# Reading a minibinder interface, substitution by substitution

The surface this binder covers centres on a helix near the target's C-terminus, where greasy side chains lie among charged ones, and extends to neighbouring strands and loops. The target is an archaeal dinitrogenase iron-molybdenum cofactor biosynthesis domain-containing protein. The binder has 74 residues and meets it with helices 1, 3 and 4.

Target sequence: MSVTRVAIGTIGNKGLHDQVSEAFAKAKTFTLVNIEDNKVKDVKVVKNPAASMTHGRGPVVVQALLDHNVKVVIGSEFGPGISAMFDKHRIHRMKVKAKTPVMDVVKEFAFSFLKLCID

Starting binder: MSRNLIGDLYLIYVSMATDGKSYEQIKKRIFKELKKNGVKLSDKEVDRYIKFFKKAAEMWAADPDLMIERMSRQ

All complexes here are models, and every binding outcome is computed from them rather than measured. Each round makes substitutions in the binder and is compared with the running best, initially the starting design.

## 1. Valine, lysine and serine

Binder V14 rests against target N38 and K39, S72 lies on target H92, and K51 has no lasting contact. What does V14→T/K51→E/S72→A do?

Computed binding goes up, and this becomes the running best. T14 hydrogen-bonds to the target's N38 backbone, A72 stays on H92, and E51 remains out of contact. Binder W60 gains a hydrogen bond to N38 as Y10 loses one, while I68 and E69 reach H92. Threonine adds a hydroxyl to valine's shape, which plausibly suits this polar loop, though credit cannot be separated among the substitutions.

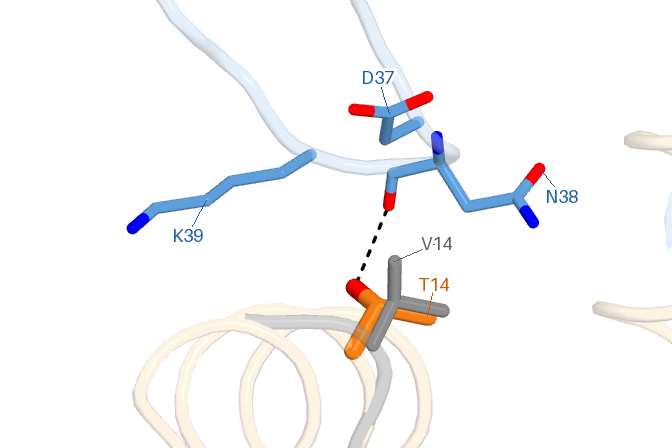
V14→T beside target D37, N38 and K39, with the old side chain gray, the new one orange and the target's residues blue. In every panel, a dashed line is a polar contact in that particular model; the text follows the consensus of the predictions, so the two can differ.

## 2. Helices 3 and 4

Binder F53 touches target L114, I68 touches T4, V72 and H92, and M71 lies across F109, S112, F113 and L116. How does F53→M/I68→H/M71→S fare?

It ranks far lower and is dropped, with no reliable placement on the target. Smaller or more polar side chains probably cover these greasy patches poorly, but any of the substitutions could be responsible.

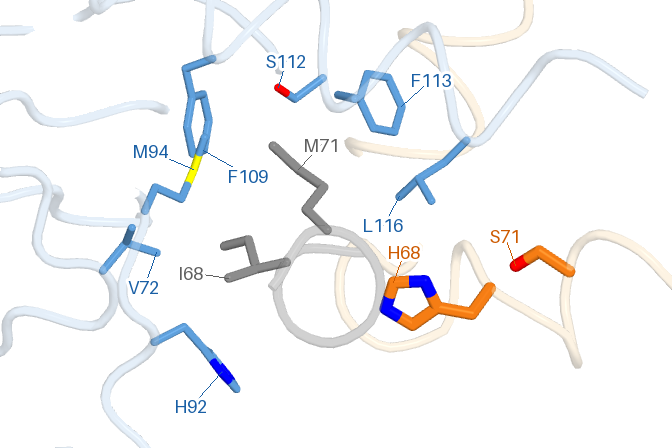
M71→S and I68→H, laid onto the earlier design's pose, near target V72, H92, F109 and F113.

## 3. Exchanging rings

Binder Y10 sits against target F113 and L114. Can histidine do the same job, in Y10→H?

The variant is predicted to bind far worse, with no trustworthy docking, so tyrosine stays. This lone substitution points squarely at position 10. Histidine's smaller, more polar ring likely cannot cover the same hydrophobic surface.

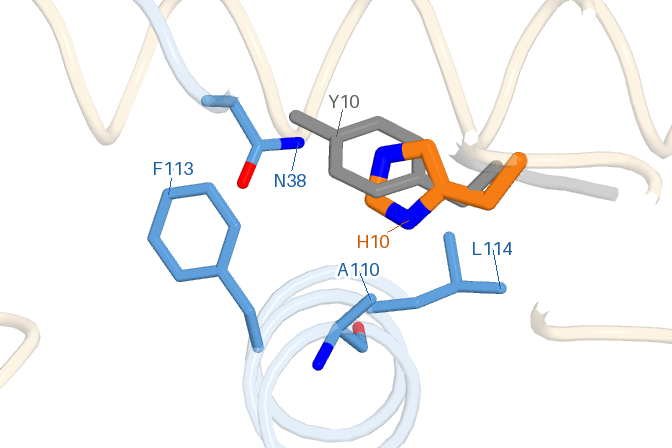
Y10→H with target N38, A110, F113 and L114.

## 4. A pair of glutamines

Binder A57 makes a backbone hydrogen bond to target N38, and P64 grazes target S2 and T4. What follows from A57→Q/P64→Q?

Computed binding goes down sharply, the binder's position becomes uncertain, and neither substitution is kept. Such light contacts explain little. Glutamine may crowd position 57, or proline's rigidity may help set the start of helix 4.

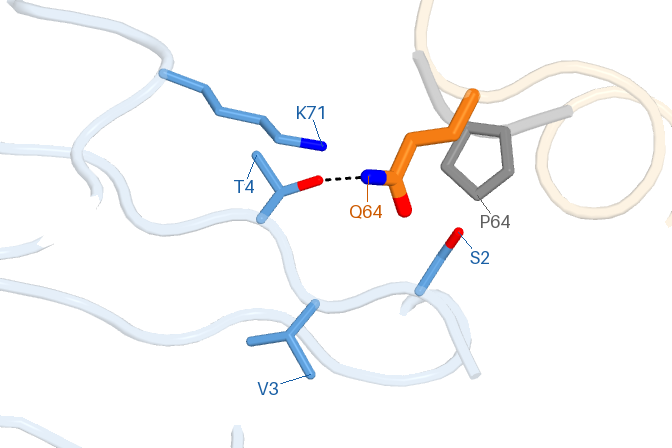
P64→Q near target S2, V3, T4 and K71.

## 5. Glycine, proline and glutamate

Binder G7 just brushes target K107, A110 and F111, P64 skims S2 and T4, and E69 lies on H92. Does G7→I/P64→G/E69→Q help or hurt?

It is predicted to weaken binding greatly and yields no dependable complex, leaving the running best unchanged. Glycine may let the two helices approach more closely than a branched side chain allows, though losing proline is another suspect.

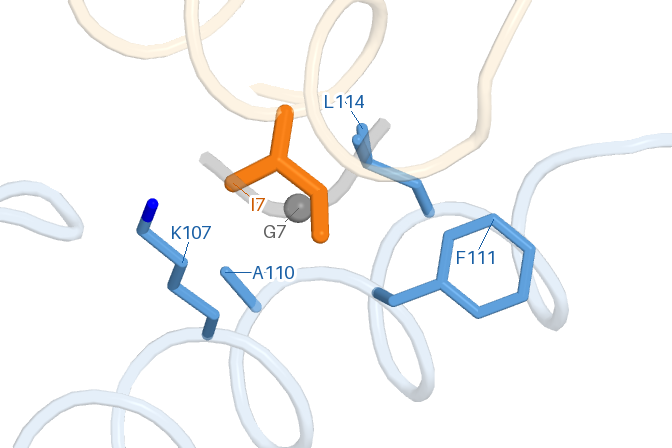
G7→I facing target K107, A110, F111 and L114.

## 6. Charges on helix 4

Binder M67 touches target F113, M71 spans F109, S112, F113 and L116, and P64 sits lightly by S2 and T4. Where does P64→R/M67→A/M71→E land?

It ranks far lower, lacks a credible binding position, and is discarded. Shortening one methionine and charging the other probably strips hydrophobic cover from F113, although the proline is replaced here too.

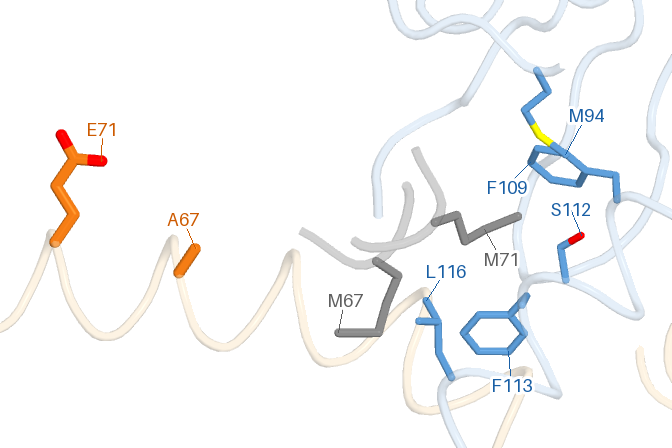
M71→E and M67→A, laid onto the earlier design's pose, near target F109, S112, F113 and L116.

## 7. Early in helix 1

Binder N4 leans on target K107. What happens with N4→L alone?

The design is predicted to bind better and becomes the running best. L4 lies against target D104 and E108, and binder R3 also packs against E108. The hydrogen bond to target N38 passes from W60 back to Y10. Leucine may nestle against the carbon portions of those acidic side chains, and it generally favors a helix more than asparagine does.

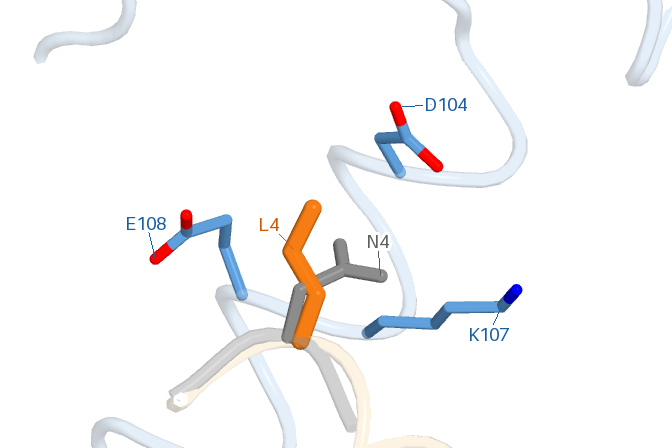
N4→L among target D104, K107 and E108.

## 8. Across three helices

Binder L4 contacts target D104 and E108, F52 covers L114, C117 and I118, and E69 meets H92. How does L4→F/F52→Y/E69→L compare?

Computed binding goes down steeply, no convincing arrangement emerges, and the variant is set aside. A ring may be too bulky at position 4, or tyrosine's hydroxyl may be unwelcome in F52's greasy site. The round cannot distinguish these from an effect at 69.

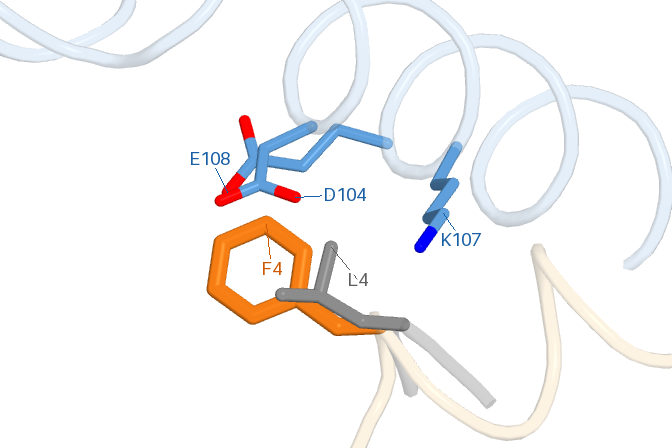
L4→F among target D104, K107 and E108.

## 9. An alanine on helix 3

Binder A61 makes only glancing contact with target N38. Does A61→N matter?

It does: the variant ranks far lower and is rejected. N61 finds no stable partner, and the binder shifts. L4 leaves target E108, while A57's hydrogen bond to target N38 and Q74's to the S112 backbone disappear. Asparagine may disturb the helix end or the fit beside the loop, with effects across the interface.

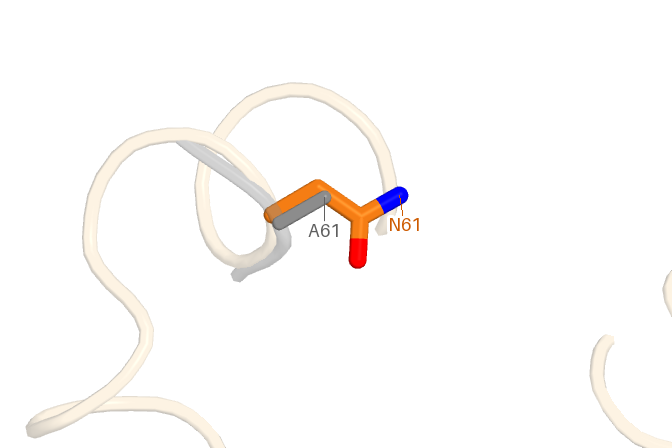
A61→N, with the old binder laid onto the new pose and no target residue close enough to draw.

## 10. Aspartate and tyrosine

Binder D8 forms a salt bridge with target K107, while Y23 on helix 2 has no persistent target contact. What is the effect of D8→W/Y23→H?

The pair is predicted to strengthen binding and is carried forward as the running best. W8 lies on target M103 and K107, H23 stays off the target, and A57 loses its backbone hydrogen bond to N38. A broad ring against methionine and lysine's carbon chain could repay the lost salt bridge, but H23 may contribute indirectly.

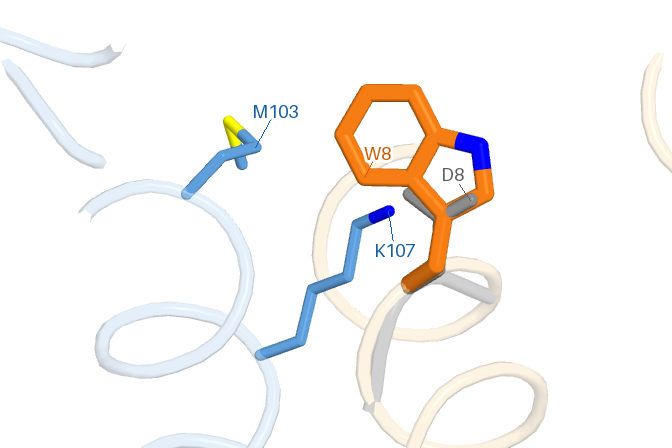
D8→W beside target M103 and K107.

## 11. Tyrosine, leucine and aspartate

Binder G7 lies close to target K107, A110 and F111, F53 meets L114, and M71 covers F109, S112 and F113. What comes of G7→Y/F53→L/M71→D?

Predicted binding is far worse, with no well-defined complex, and the running best stands. Bulk at 7, a lost ring at 53 and charge on a greasy patch at 71 are all plausible causes. Each position has also appeared in an earlier setback, never alone.

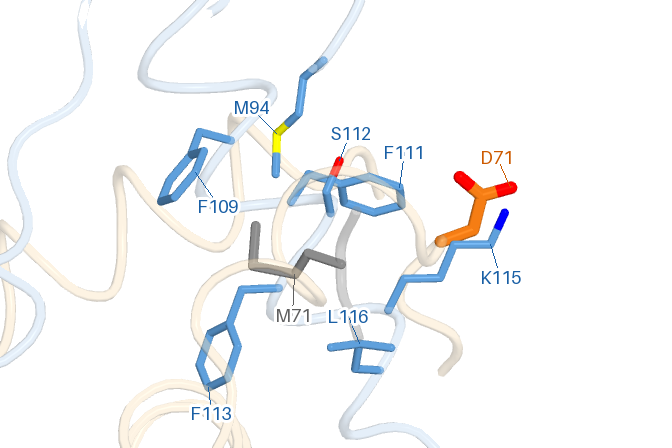
M71→D, laid onto the earlier design's pose, near target F109, S112, F113 and L116.

## 12. An isomer and a loop

Binder I6 touches target F111, and the binder's loop residue G38 has no regular target contact. Does I6→L/G38→N move the ranking?

It ranks about the same and is not adopted. L6 reaches target L114 as well as F111, Q74 hydrogen-bonds to S112, and the new asparagine stays clear of the target. Either hydrophobic isomer seems to serve, and extra contacts need not bring a predicted gain.

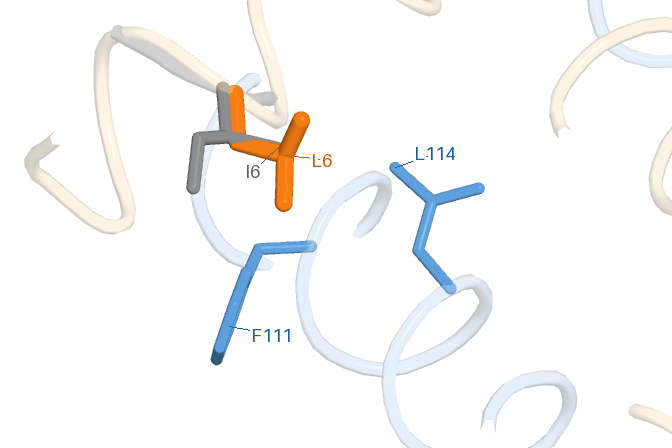
I6→L against target F111 and L114.

## 13. Larger side chains

Binder A56 sits on target F113 and C117, M59 on C117, and R70 on L116. How is A56→L/M59→Y/R70→W received?

It is predicted to weaken binding severely, cannot be placed with confidence, and goes no further. Alanine already reaches the target, so leucine may force the helices apart. Either new ring could also crowd the site.

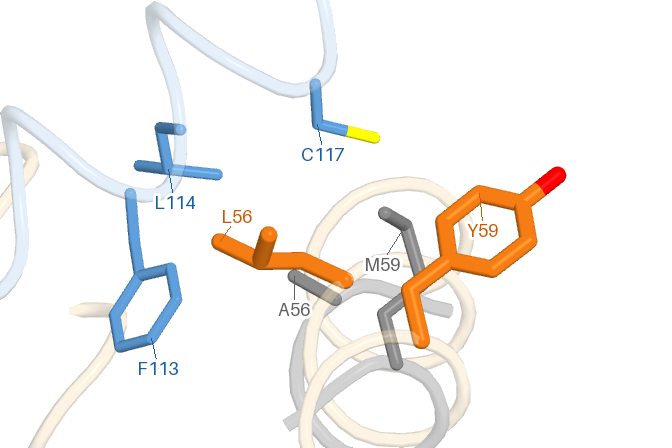
A56→L and M59→Y near target F113, L114 and C117.

## 14. Isoleucine and tryptophan

Binder I6 rests on target F111, and W8 on M103 and K107. What should we expect from I6→L/W8→G?

Computed binding is essentially level, so the running best remains. L6 again adds target L114 and Q74 bonds to S112, while G8 scarcely reaches K107. Since I6→L also made little difference in round 12, the tryptophan looks dispensable here. Round 10's gain may owe something to removing aspartate or to H23; the contacts do not settle it.

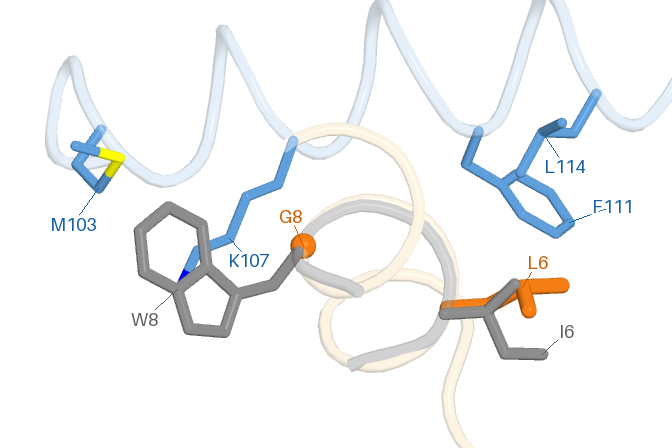
I6→L and W8→G with target M103, K107, F111 and L114.

## 15. Serine and branched chains

Binder A57 grazes target N38, M67 touches F113, and M71 contacts F109, S112 and F113. Where does A57→S/M67→I/M71→L rank?

It ranks lower and is not retained. S57 touches target N38 and makes a backbone hydrogen bond to it, I67 keeps F113, and L71 trades F113 for L116. Binder Y10 and Q74 lose their hydrogen bonds to N38 and the S112 backbone. Unbranched methionine may fit best, though serine could share the blame.

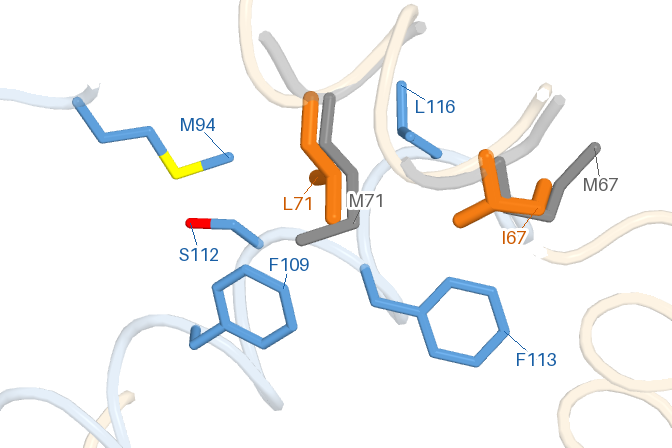
M71→L and M67→I near target F109, S112, F113 and L116.

## 16. Glutamine and arginine

Binder Y10 hydrogen-bonds to target N38 and lies against F113 and L114, while M71 meets F109, S112 and F113. What does Y10→Q/M71→R bring?

The variant is predicted to bind far worse and is abandoned. Q10 touches only target A110, and R71 leaves F109 to lie along M94, S112, F113 and L116. Some new contacts form elsewhere, but binder L11 loses V106, F52 loses L114, and T14 loses its hydrogen bond. As in round 3, losing tyrosine's broad ring probably hurts, and arginine may add to the cost.

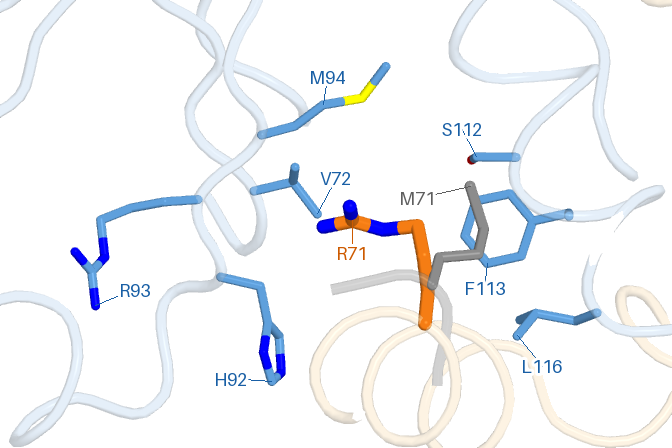
M71→R near target H92, M94, S112, F113 and L116.

## 17. Leucine, aspartate and tryptophan

Binder L11 touches target V106, K107 and A110, D19 forms a salt bridge with K39, and W60 covers N38, F109 and F113. How does L11→Q/D19→Q/W60→Y turn out?

Computed binding goes down a long way, and the substitutions are not kept. Q11 retains only A110, and Q19 loses the salt bridge. Y60 hydrogen-bonds to target T4 and touches D37 and F113, but leaves N38 and F109. Binder T14 also loses N38, and W8 loses M103. The new contacts apparently cannot repay these combined losses.

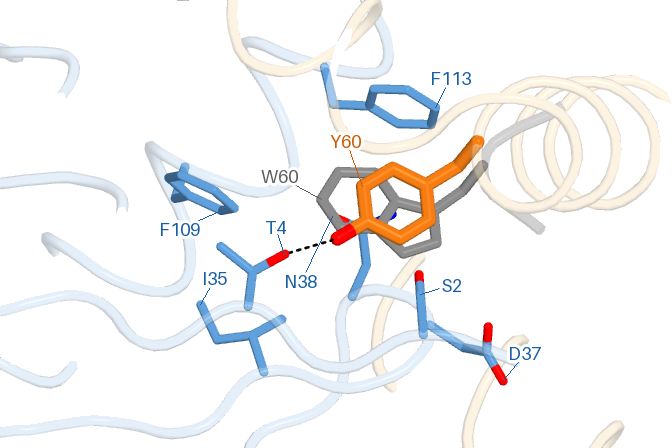
W60→Y among target T4, D37, N38, F109 and F113.

## What this target wants

The best design overall comes from round 10 and carries N4→L/D8→W/V14→T/Y23→H/K51→E/S72→A. It ranks far higher than the start, with a confidently modelled interface.

Final binder: MSRLLIGWLYLIYTSMATDGKSHEQIKKRIFKELKKNGVKLSDKEVDRYIEFFKKAAEMWAADPDLMIERMARQ

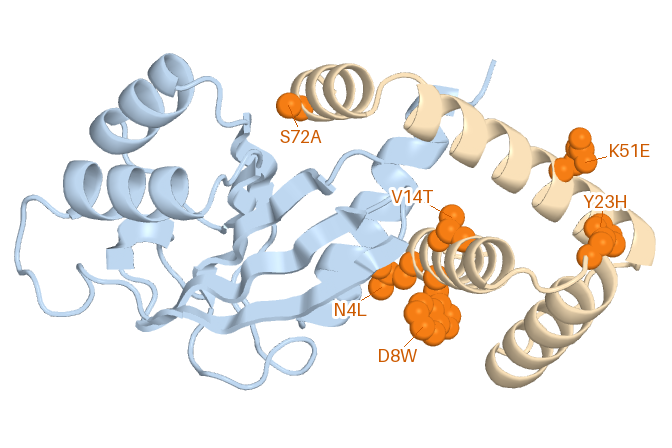
The whole final complex, target pale blue and binder pale orange, with side chains that differ from the start as orange spheres.

The predictions favor hydrophobic cover along the target's helix. Single substitutions give the clearest guidance for the binder: tyrosine over histidine at 10, against target F113 and L114; leucine over asparagine at 4, beside D104 and E108; and alanine over asparagine at 61.

Grouped substitutions suggest keeping binder L11, F52, F53 and W60 as large hydrophobic side chains, and flexible methionines at 67 and 71 near target F113. Around them, the favored model has T14 bonding to the target's N38 backbone, and salt bridges from binder R3, D19 and D65 to target E108, K39 and K71. Positions 6 and 8 appear more forgiving.

With the same caution about grouped changes, the predictions argue against enlarging binder G7 or A56, replacing P64, or putting a polar or charged side chain at 71.